# Designing a helical minibinder against a HEPN domain-containing protein

The target is a bacterial HEPN domain-containing protein, and the chosen site asks a binder for two things at once. Much of it is basic, with lysines, arginines and a histidine that invite acidic partners, but a glutamate sits among them and would repel the same acids. Between the charges lie tyrosines, a phenylalanine and leucines, which offer greasy and aromatic surface along with hydroxyl groups that need polar partners. A binder therefore has to place acid, polar and hydrophobic side chains each in its proper spot.

Target sequence: MGHHVFPQRPRRRHQNSVTSSEEAQALLAGAKKRLDYARSNHESEMYGPATSLAYYAVFYAAQAVIAHHRQSAKTHRGVQNLFWQLAVEGSDFPPETARIISTLETHRLKVDYTALIEVTKEDAAEAIHQAETFVKEVTAWFQRHRPT

The binder is a 63-residue minibinder whose two helices both face the target.

Starting design: MTPEEEELFRRFLEQAKDEAEELRAFIAHLPPEEQERAIAYMMAGLMQMFRYDLEDLRRRQRR

Co-folded model of the target and the binder:
């Protein structure tokens, strides 16, 4: 019975043949790679890129939690809304840590489309610190909610 | 390209499309040259992330 469904829409993204746990773990690993990229860019004094990478670490980690719930979102706004619904309202993720998503996205948007704003070393370091805090809390959240 | 590299590239293309669509809506009020700069900067960032991921994938596969 060759019924392989190729997902063409967000609600069908390869979930027919991949477990939500495998997808969530891949997304969390991708988040941690973005932190590594961000730190390397900061060390190279590339503070704008470092800040954007810090945000993408948060974006990937939030998507890991969404994927754990067998859901997905295509947009940054959609990820913010769905993460809040599932992790904060529906679970025990701290609201103040969850707000890091919107904080870093606002900063990324400034960097990406207002190229006249120079990102300082201190701004990039703060963005990385906030991203590390968020990814650590997502990791802890998975530890509290893993089936054994 | 290997199957893993093709999947990485496919995900990159889908992300780039989704990001561009969302960004254009966010910046539609700006002058055209500022919109062009924002999109170009966003695409450059996504391309660099793809290059990092591709190099990381290839490095792991060499082990």
């Amino acid at each position: 019975m060759g019924h392989h469904v190729f997902p063409q829409r967000p609600r069908r993204r390869h979930q027919n043949s991949v477990t939500s746990s495998e997808e969530a773990q891949a997304l969390l690993a991708g988040a941690k790679k973005r932190l590594d990229y961000a730190r390397s860019n900061h060390e190279s004094e590339m503070y704008g890129p470092a800040t954007s990478l810090a945000y993408y670490a948060v974006f990937y980690a939030a998507q890991a939690v969404i994927a754990h719930h067998r859901q997905s979102a295509k947009t940054h706004r959609g990820v913010q809304n769905l993460f809040w619904q599932l992790a904060v309202e529906g679970s025990d993720f701290p609201p103040e840590t969850a707000r890091i998503i919107s904080t870093l996205e606002t900063h990324r948007l400034k960097v990406d489309y207002t190229a006249l704003i120079e990102v300082t070393k201190e701004d990039a370091a703060e963005a990385i610190h906030q991203a590390e805090t968020f990814v650590k809390e997502v990791t802890a959240w998975f530890q509290r909610h893993r089936p054994t | 390209m290997t199957p893993e590299e093709e999947e990485l590239f496919r995900r990159f293309l889908e992300q780039a499309k989704d990001e561009a669509e969302e960004l254009r809506a966010f910046i539609a009020h700006l002058p055209p040259e500022e919109q062009e700069r924002a999109i170009a900067y966003m695409m450059a960032g996504l391309m660099q992330m793809f290059r990092y991921d591709l190099e990381d994938l290839r490095r792991r596969q060499r082990r």

In the starting model, helix 1 of the binder brought D18, E19, E22 and F26 to the target's K74, Y56, H76, R77 and L109. Helix 2 placed L46 and M49 against a greasy patch around Y56 and L53, while Y52, D53 and D56 met Y37, N41, R34 and K33.

All structures and rankings here were computed from predicted interfaces; nothing has been measured in the laboratory. Each variant was built on the best design so far, and its edits were carried forward only if it ranked better.

## E22S

This edit shortened an acidic residue in the middle of binder helix 1. E22 lay against the target's T75 and H76, and its side chain hydrogen-bonded to the backbone of H76 and R77, although the target's E105 was close enough to repel it. The variant ranked far worse. The model no longer settled on a reliable way of docking, so no new contacts can be read. Serine is probably too short, and lacks the negative charge, to replace glutamate beside this basic stretch.

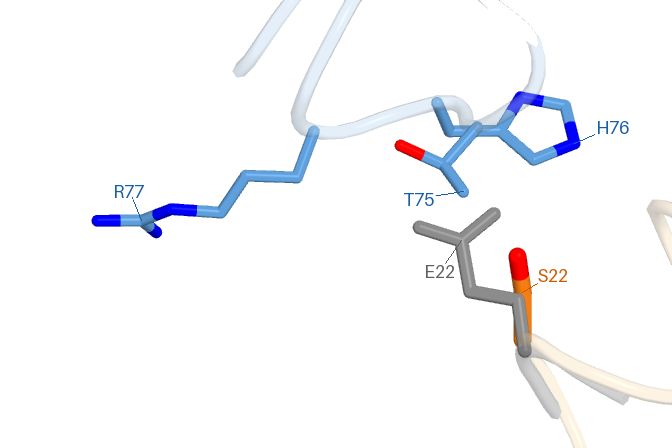
Close-up of E22S laid onto the earlier design's pose, with the old side chain gray, the new one orange and target residues T75, H76 and R77 blue. Throughout, dashed lines are the polar contacts of just the one model drawn; the discussion ignores those that don't recur across predictions.

## E19Y

One turn earlier on helix 1, E19 hydrogen-bonded to the target's Y56 and H76 and rested against both. The edit replaced this acid with a large aromatic residue. The variant ranked far worse, and its predicted docking was too uncertain to interpret. A likely reason is that tyrosine is bulkier and gives up the negative charge that suited a histidine neighbor.

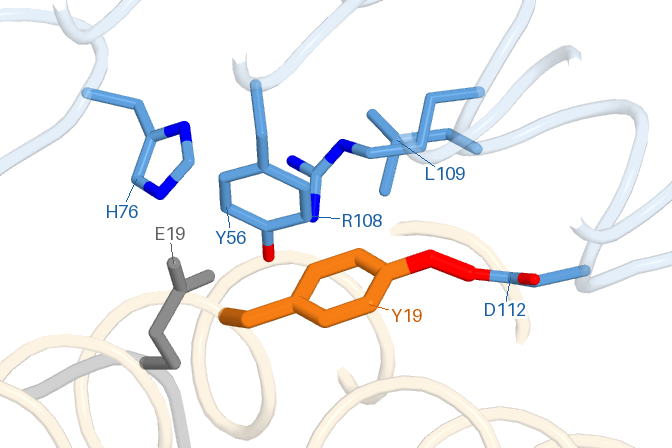
Close-up of E19Y with target residues Y56, H76, R108, L109 and D112.

## E19K with L23V

Here the same glutamate became a lysine, reversing its charge, and L23, which had no lasting contact with the target, was trimmed to valine. The variant ranked far worse, again without a trustworthy pose. A positive charge near H76 and R108 would be expected to hurt, but the two edits came together, so the share of each is unknown.

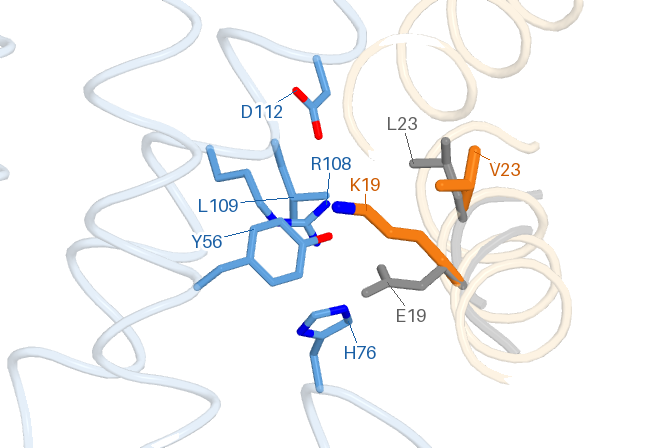
Close-up of E19K and L23V laid onto the earlier design's pose, with target residues Y56, H76, R108, L109 and D112.

## Q15L with M49V

Q15, on helix 1, only grazed the target's Y56, F59 and Y60. M49, on helix 2, was more deeply engaged, lying against R34, L53 and Y56. One edit made the first residue greasy; the other shortened the second. Together they ranked far worse, and the predicted placement fell apart. Valine fills less space than methionine, which may have left the patch around L53 and Y56 poorly covered, though Q15L cannot be cleared of blame.

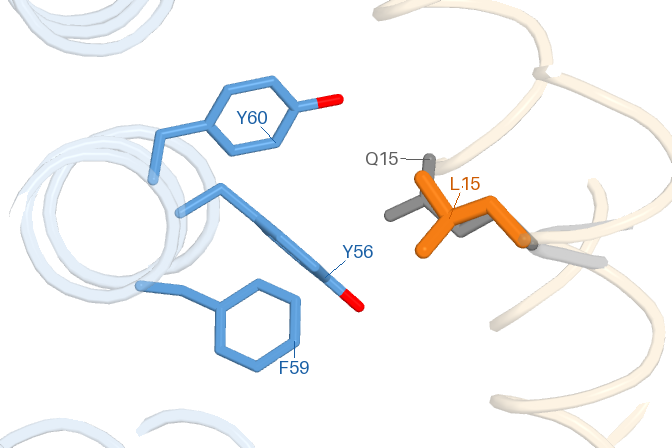
Close-up of Q15L laid onto the earlier design's pose, with target residues Y56, F59 and Y60.

## M42N

M42 sat on helix 2 without any lasting contact with the target. The edit exchanged its greasy side chain for a polar one. This variant ranked better and became the best design so far, so N42 was carried forward. The new asparagine lightly touched the target's Y56, R108 and D112. All three have polar groups, so a polar side chain plausibly suits this spot better than methionine.

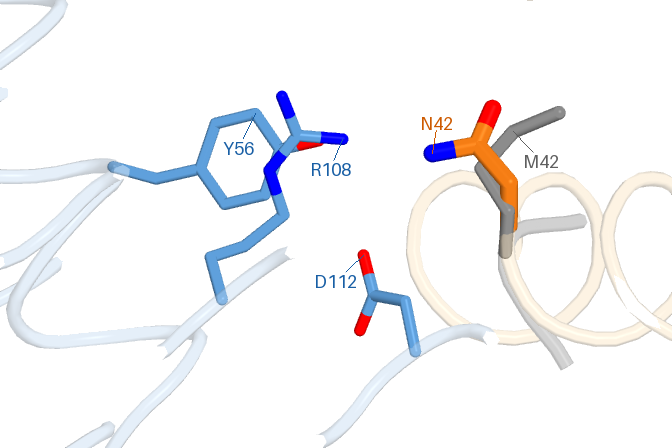
Close-up of M42N with target residues Y56, R108 and D112.

## D18F with R37K

D18, near the middle of helix 1, rested against the target's K74, while R37, near the start of helix 2, had no lasting contact. The edits put a phenylalanine at 18 and a lysine at 37. The variant ranked far worse. F18 actually reached more of the target, lying against F59, K74, T75 and H76, and K37 brushed A115, but the binder's L46 lost its hold on Y56. Replacing an acid beside a lysine with a greasy ring may have cost more than the added contact returned, though the edits were not separated.

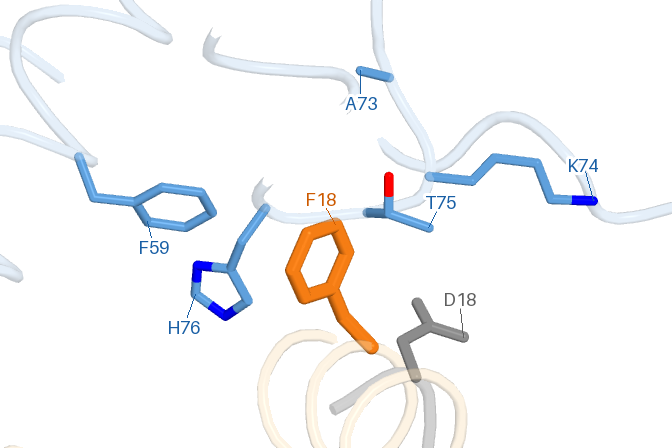
Close-up of D18F with target residues F59, A73, K74, T75 and H76.

## E22L with Y52H

E22 still hydrogen-bonded to the backbone of H76 and R77. On helix 2, Y52 lay against the target's Y37 and hydrogen-bonded to N41. The edits made the first residue greasy and gave the second a smaller ring. The variant ranked far worse, with no dependable pose. Leucine cannot make the hydrogen bonds that glutamate made, which is one probable cause; the histidine may be another.

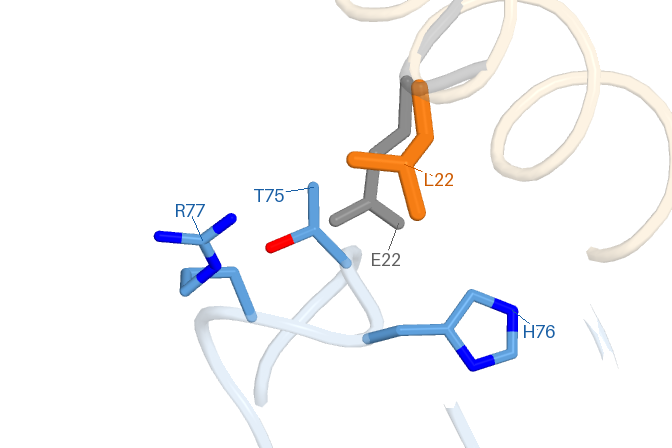
Close-up of E22L laid onto the earlier design's pose, with target residues T75, H76 and R77.

## F26R with D56E

By now F26, on helix 1, lay against the target's L109 and Y113, and D56, near the end of helix 2, formed a salt bridge with K33. The edits placed an arginine at 26 and lengthened the acid at 56. The variant ranked worse. R26 gained a salt bridge with E105 and stayed against L109, but came close to the like charges of R77 and R108. E56 still touched K33 and hydrogen-bonded to Y37, but its salt bridge was gone. Repulsion around R26 is a reasonable suspect, with the change at 56 a possible contributor.

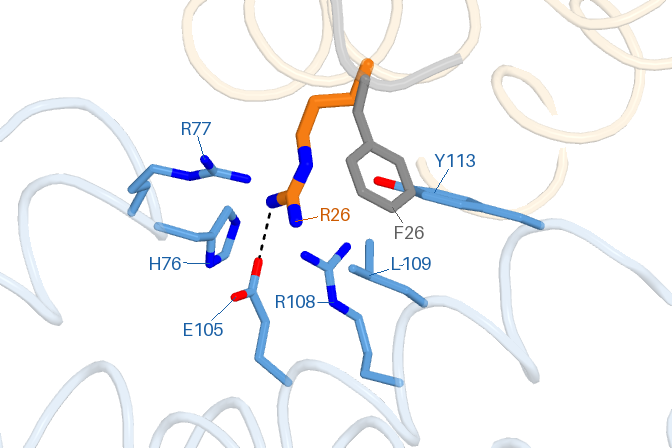
Close-up of F26R with target residues H76, R77, E105, R108, L109 and Y113.

## R37H with Y52F

R37 had no lasting contact, whereas Y52 covered Y37 and hydrogen-bonded to N41. The second edit kept the aromatic ring and removed only the hydroxyl. The variant ranked far worse, and the prediction was unsure where the binder sat. Phenylalanine cannot replace the side-chain hydrogen bond to N41, which may explain much of the loss, but R37H was changed at the same time.

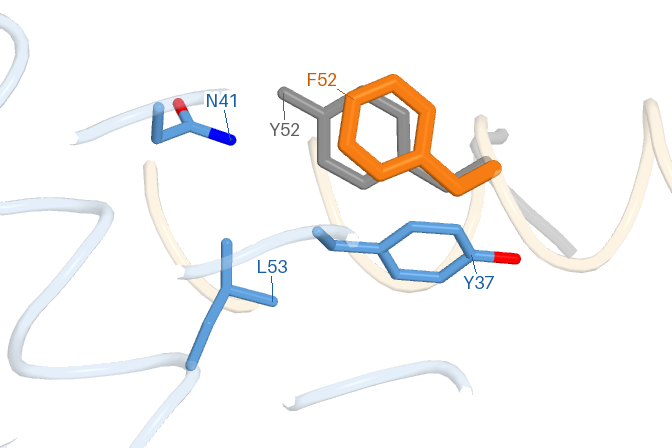
Close-up of Y52F with target residues Y37, N41 and L53.

## E22L with R37A

This variant paired leucine at 22, where glutamate held the backbone of H76 and R77, with alanine at 37, where arginine had no lasting contact. It ranked far worse, and no stable arrangement emerged. The loss of a charged, hydrogen-bonding side chain at 22 is the likelier cause, since R37 had little contact to lose.

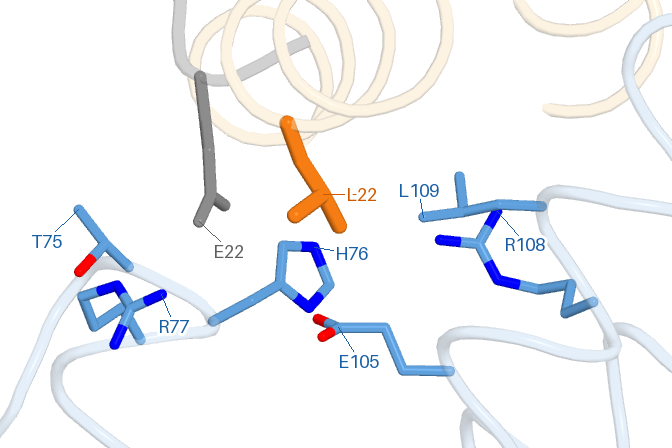
Close-up of E22L with target residues T75, H76, R77, E105, R108 and L109.

## E22S with Y41S

Serine was placed at 22 again, now alongside a serine at 41. The tyrosine it replaced, on helix 2, lay against the target's D112 and A115. The variant ranked far worse, and its pose could not be trusted. E22S alone had fared just as badly on the starting design, so this result says little about Y41.

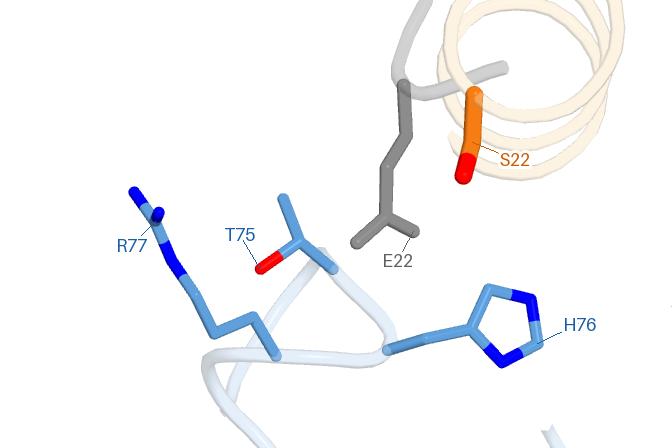
Close-up of E22S with target residues T75, H76 and R77.

## R60Y

R60, near the end of helix 2, sat close to the target's K33, an apparently unfavorable pairing of like charges. The edit swapped it for an uncharged aromatic residue. The variant ranked worse. Y60 made no lasting contact, and N42 gained a hydrogen bond to Y56. Neither change explains the drop, since a repulsion had gone and a bond had been added.

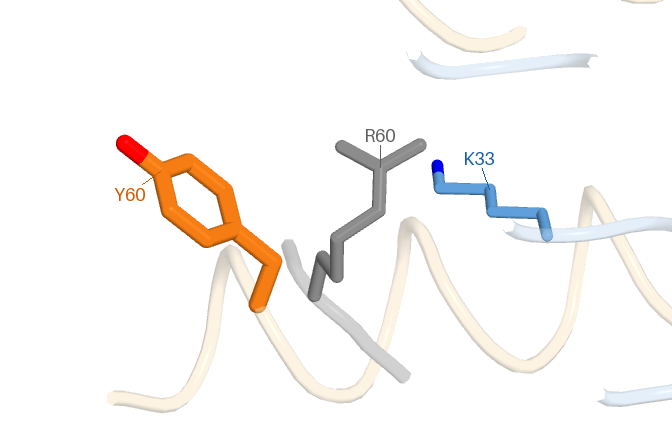
Close-up of R60Y with target residue K33.

## A38I with E55Q

A38, on helix 2, lay against the target's Y113, while E55 had no lasting contact. The edits enlarged the first side chain and neutralized the second. The variant ranked about the same, so neither edit was kept. I38 still rested on Y113 and Q55 remained without a partner, in keeping with the unchanged ranking.

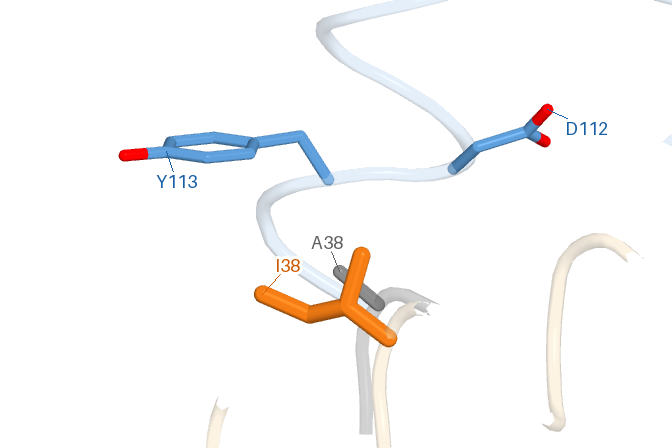
Close-up of A38I with target residues D112 and Y113.

## A38I with G45N

The isoleucine at 38 returned, this time with an asparagine at 45, where glycine had no lasting contact. The variant ranked better, and both edits joined the best design so far. I38 lay against D112 and Y113, and N45 lightly touched S52 and D112. Elsewhere, the binder's Y41 reached V111, and N42 hydrogen-bonded to Y56. A polar side chain near S52 and D112 is a plausible benefit, but the pair was not tested apart.

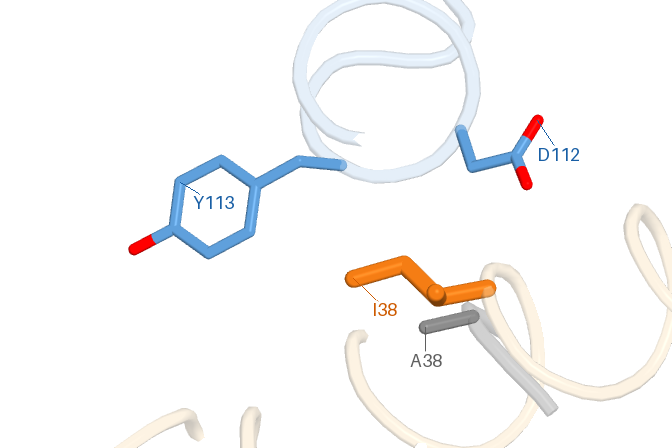
Close-up of A38I with target residues D112 and Y113.

## I38W with Y41W

I38 lay against D112 and Y113, and its neighbor Y41 against V111 and D112. Both became tryptophan. The variant ranked worse. W38 added L109 to its contacts, but W41 kept only D112, and the binder's I27 lost its contact with Y113. Two large rings may be too bulky for this edge of the site, although either one could be responsible.

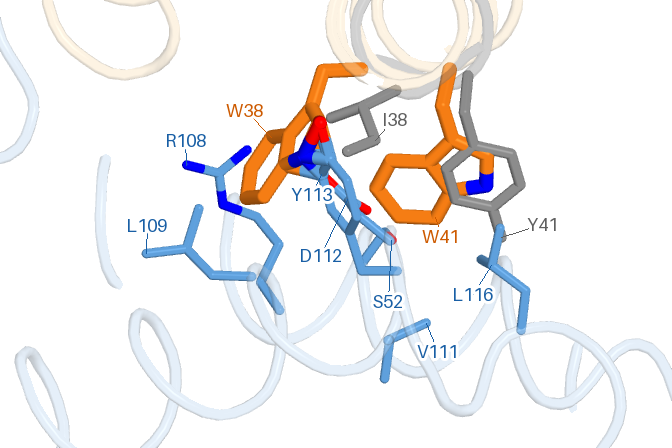
Close-up of I38W and Y41W with target residues S52, R108, L109, V111, D112, Y113 and L116.

## R37A

Alanine at 37 was now tried alone, replacing an arginine with no lasting contact. The variant ranked about the same, so R37 stayed. A37 touched V111 and Y113 lightly, and Y52 gained a hydrogen bond from its backbone to Y37. Against that, I27 and L30 drew away from Y113, and N42 lost its bond to Y56. These gains and losses may roughly cancel.

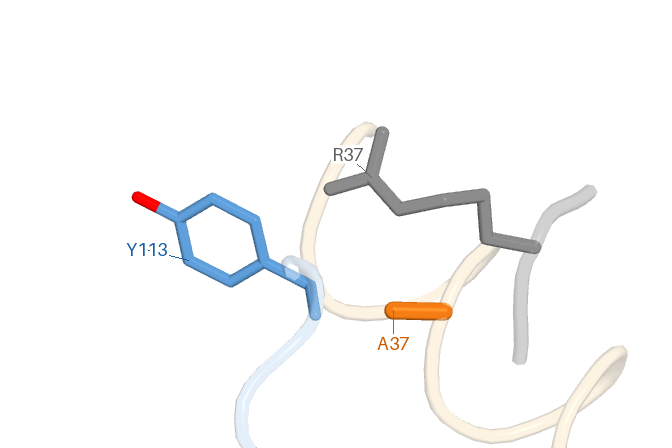
Close-up of R37A with target residue Y113.

## F26E with R37A

F26 lay against L109, and R37 still had no lasting contact. This variant combined an acid at 26 with alanine at 37. It ranked better, and both edits were carried forward. A37 and E34 now lay against Y113, and N42's side chain hydrogen-bonded to the backbone of R108, while D18, I27 and L30 lost contacts. E26 itself showed only a repulsive closeness to E105, so its contacts do not explain the gain; the wider basic surroundings of R77 and R108 may favor an acid. R37A alone had made no difference, which points toward F26E or the combination.

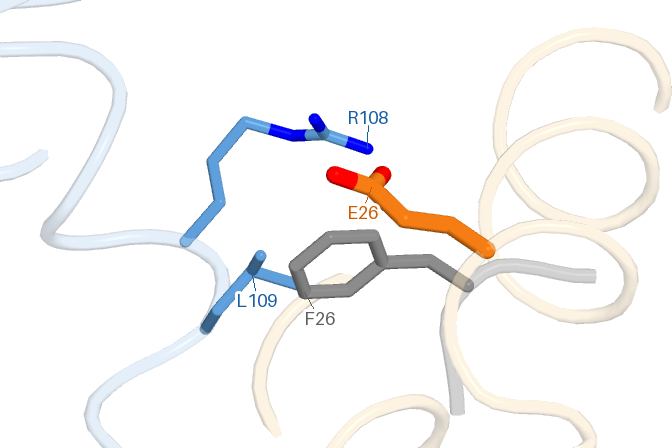
Close-up of F26E with target residues R108 and L109.

## L23W with L46R

L23 grazed R108 and L109 from helix 1, and L46 lay against Y56 from helix 2. The edits put a large ring at 23 and a positive charge at 46. The variant ranked far worse, with no credible docking. Arginine probably suits the greasy contact with Y56 less well than leucine, but the tryptophan may also have done harm.

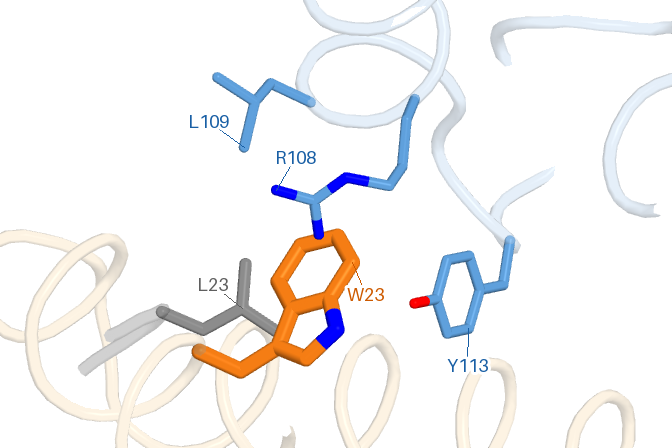
Close-up of L23W with target residues R108, L109 and Y113.

## Y52D

Y52 lay against Y37, hydrogen-bonded to it through its backbone, and used its side chain to hydrogen-bond to N41. The edit replaced the ring with a short acid. The variant ranked far worse. D52 kept the backbone bond and some contact with Y37, but the bond to N41 was gone. Losing both that bond and the aromatic bulk is the likely reason.

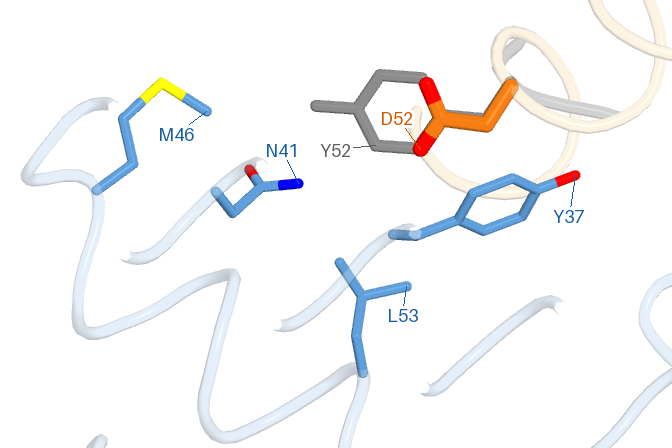
Close-up of Y52D with target residues Y37, N41, M46 and L53.

## The best design

The best design overall was the one that carried F26E, R37A, A38I, M42N and G45N, and it ranked far better than the start.

Final design: MTPEEEELFRRFLEQAKDEAEELRAEIAHLPPEEQEAIIAYNMANLMQMFRYDLEDLRRRQRR

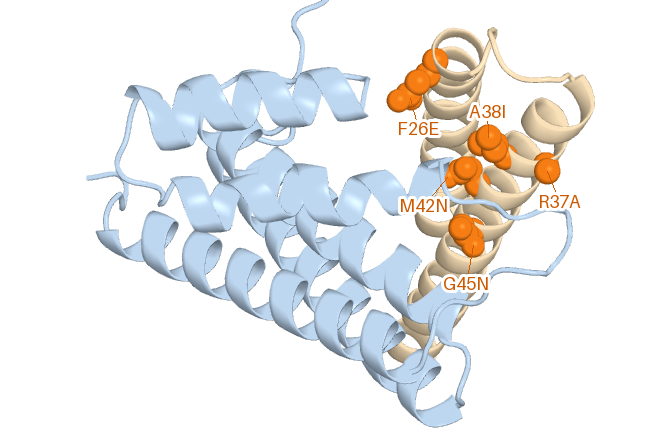
The whole final complex, with the target pale blue, the binder pale orange and the side chains that differ from the start shown as orange spheres.

## What this target wants from a binder

The predictions favor glutamate at binder positions 19 and 22, facing Y56, H76 and R77. Every replacement tried there ranked far worse, and E19Y and E22S did so alone. In the final model E19 also forms a salt bridge with R108. At 26, an acid appears to suit the basic surroundings better than arginine, though both were tested only in pairs.

On helix 2, position 52 seems to need a complete tyrosine, ring and hydroxyl together, to serve Y37 and N41. Aspartate failed there alone, while phenylalanine and histidine failed in company. L46 and M49 are best left greasy and well filled against Y56 and L53, with the caution that their replacements were never isolated. D53 and D56 offer acids to R34 and K33; D53 was never varied, and D56E was tried only alongside F26R.

Small polar side chains look useful at 42, where asparagine helped alone, and perhaps at 45, near S52. Around Y113, alanine at 37 was tolerated and isoleucine at 38 was compatible with improvement, whereas the paired tryptophans at 38 and 41 were not. The predictions advise against removing the acids at 19 and 22, adding positive charge beside R77 and R108, or trusting extra contact by itself: D18F touched more of the target and still ranked far worse.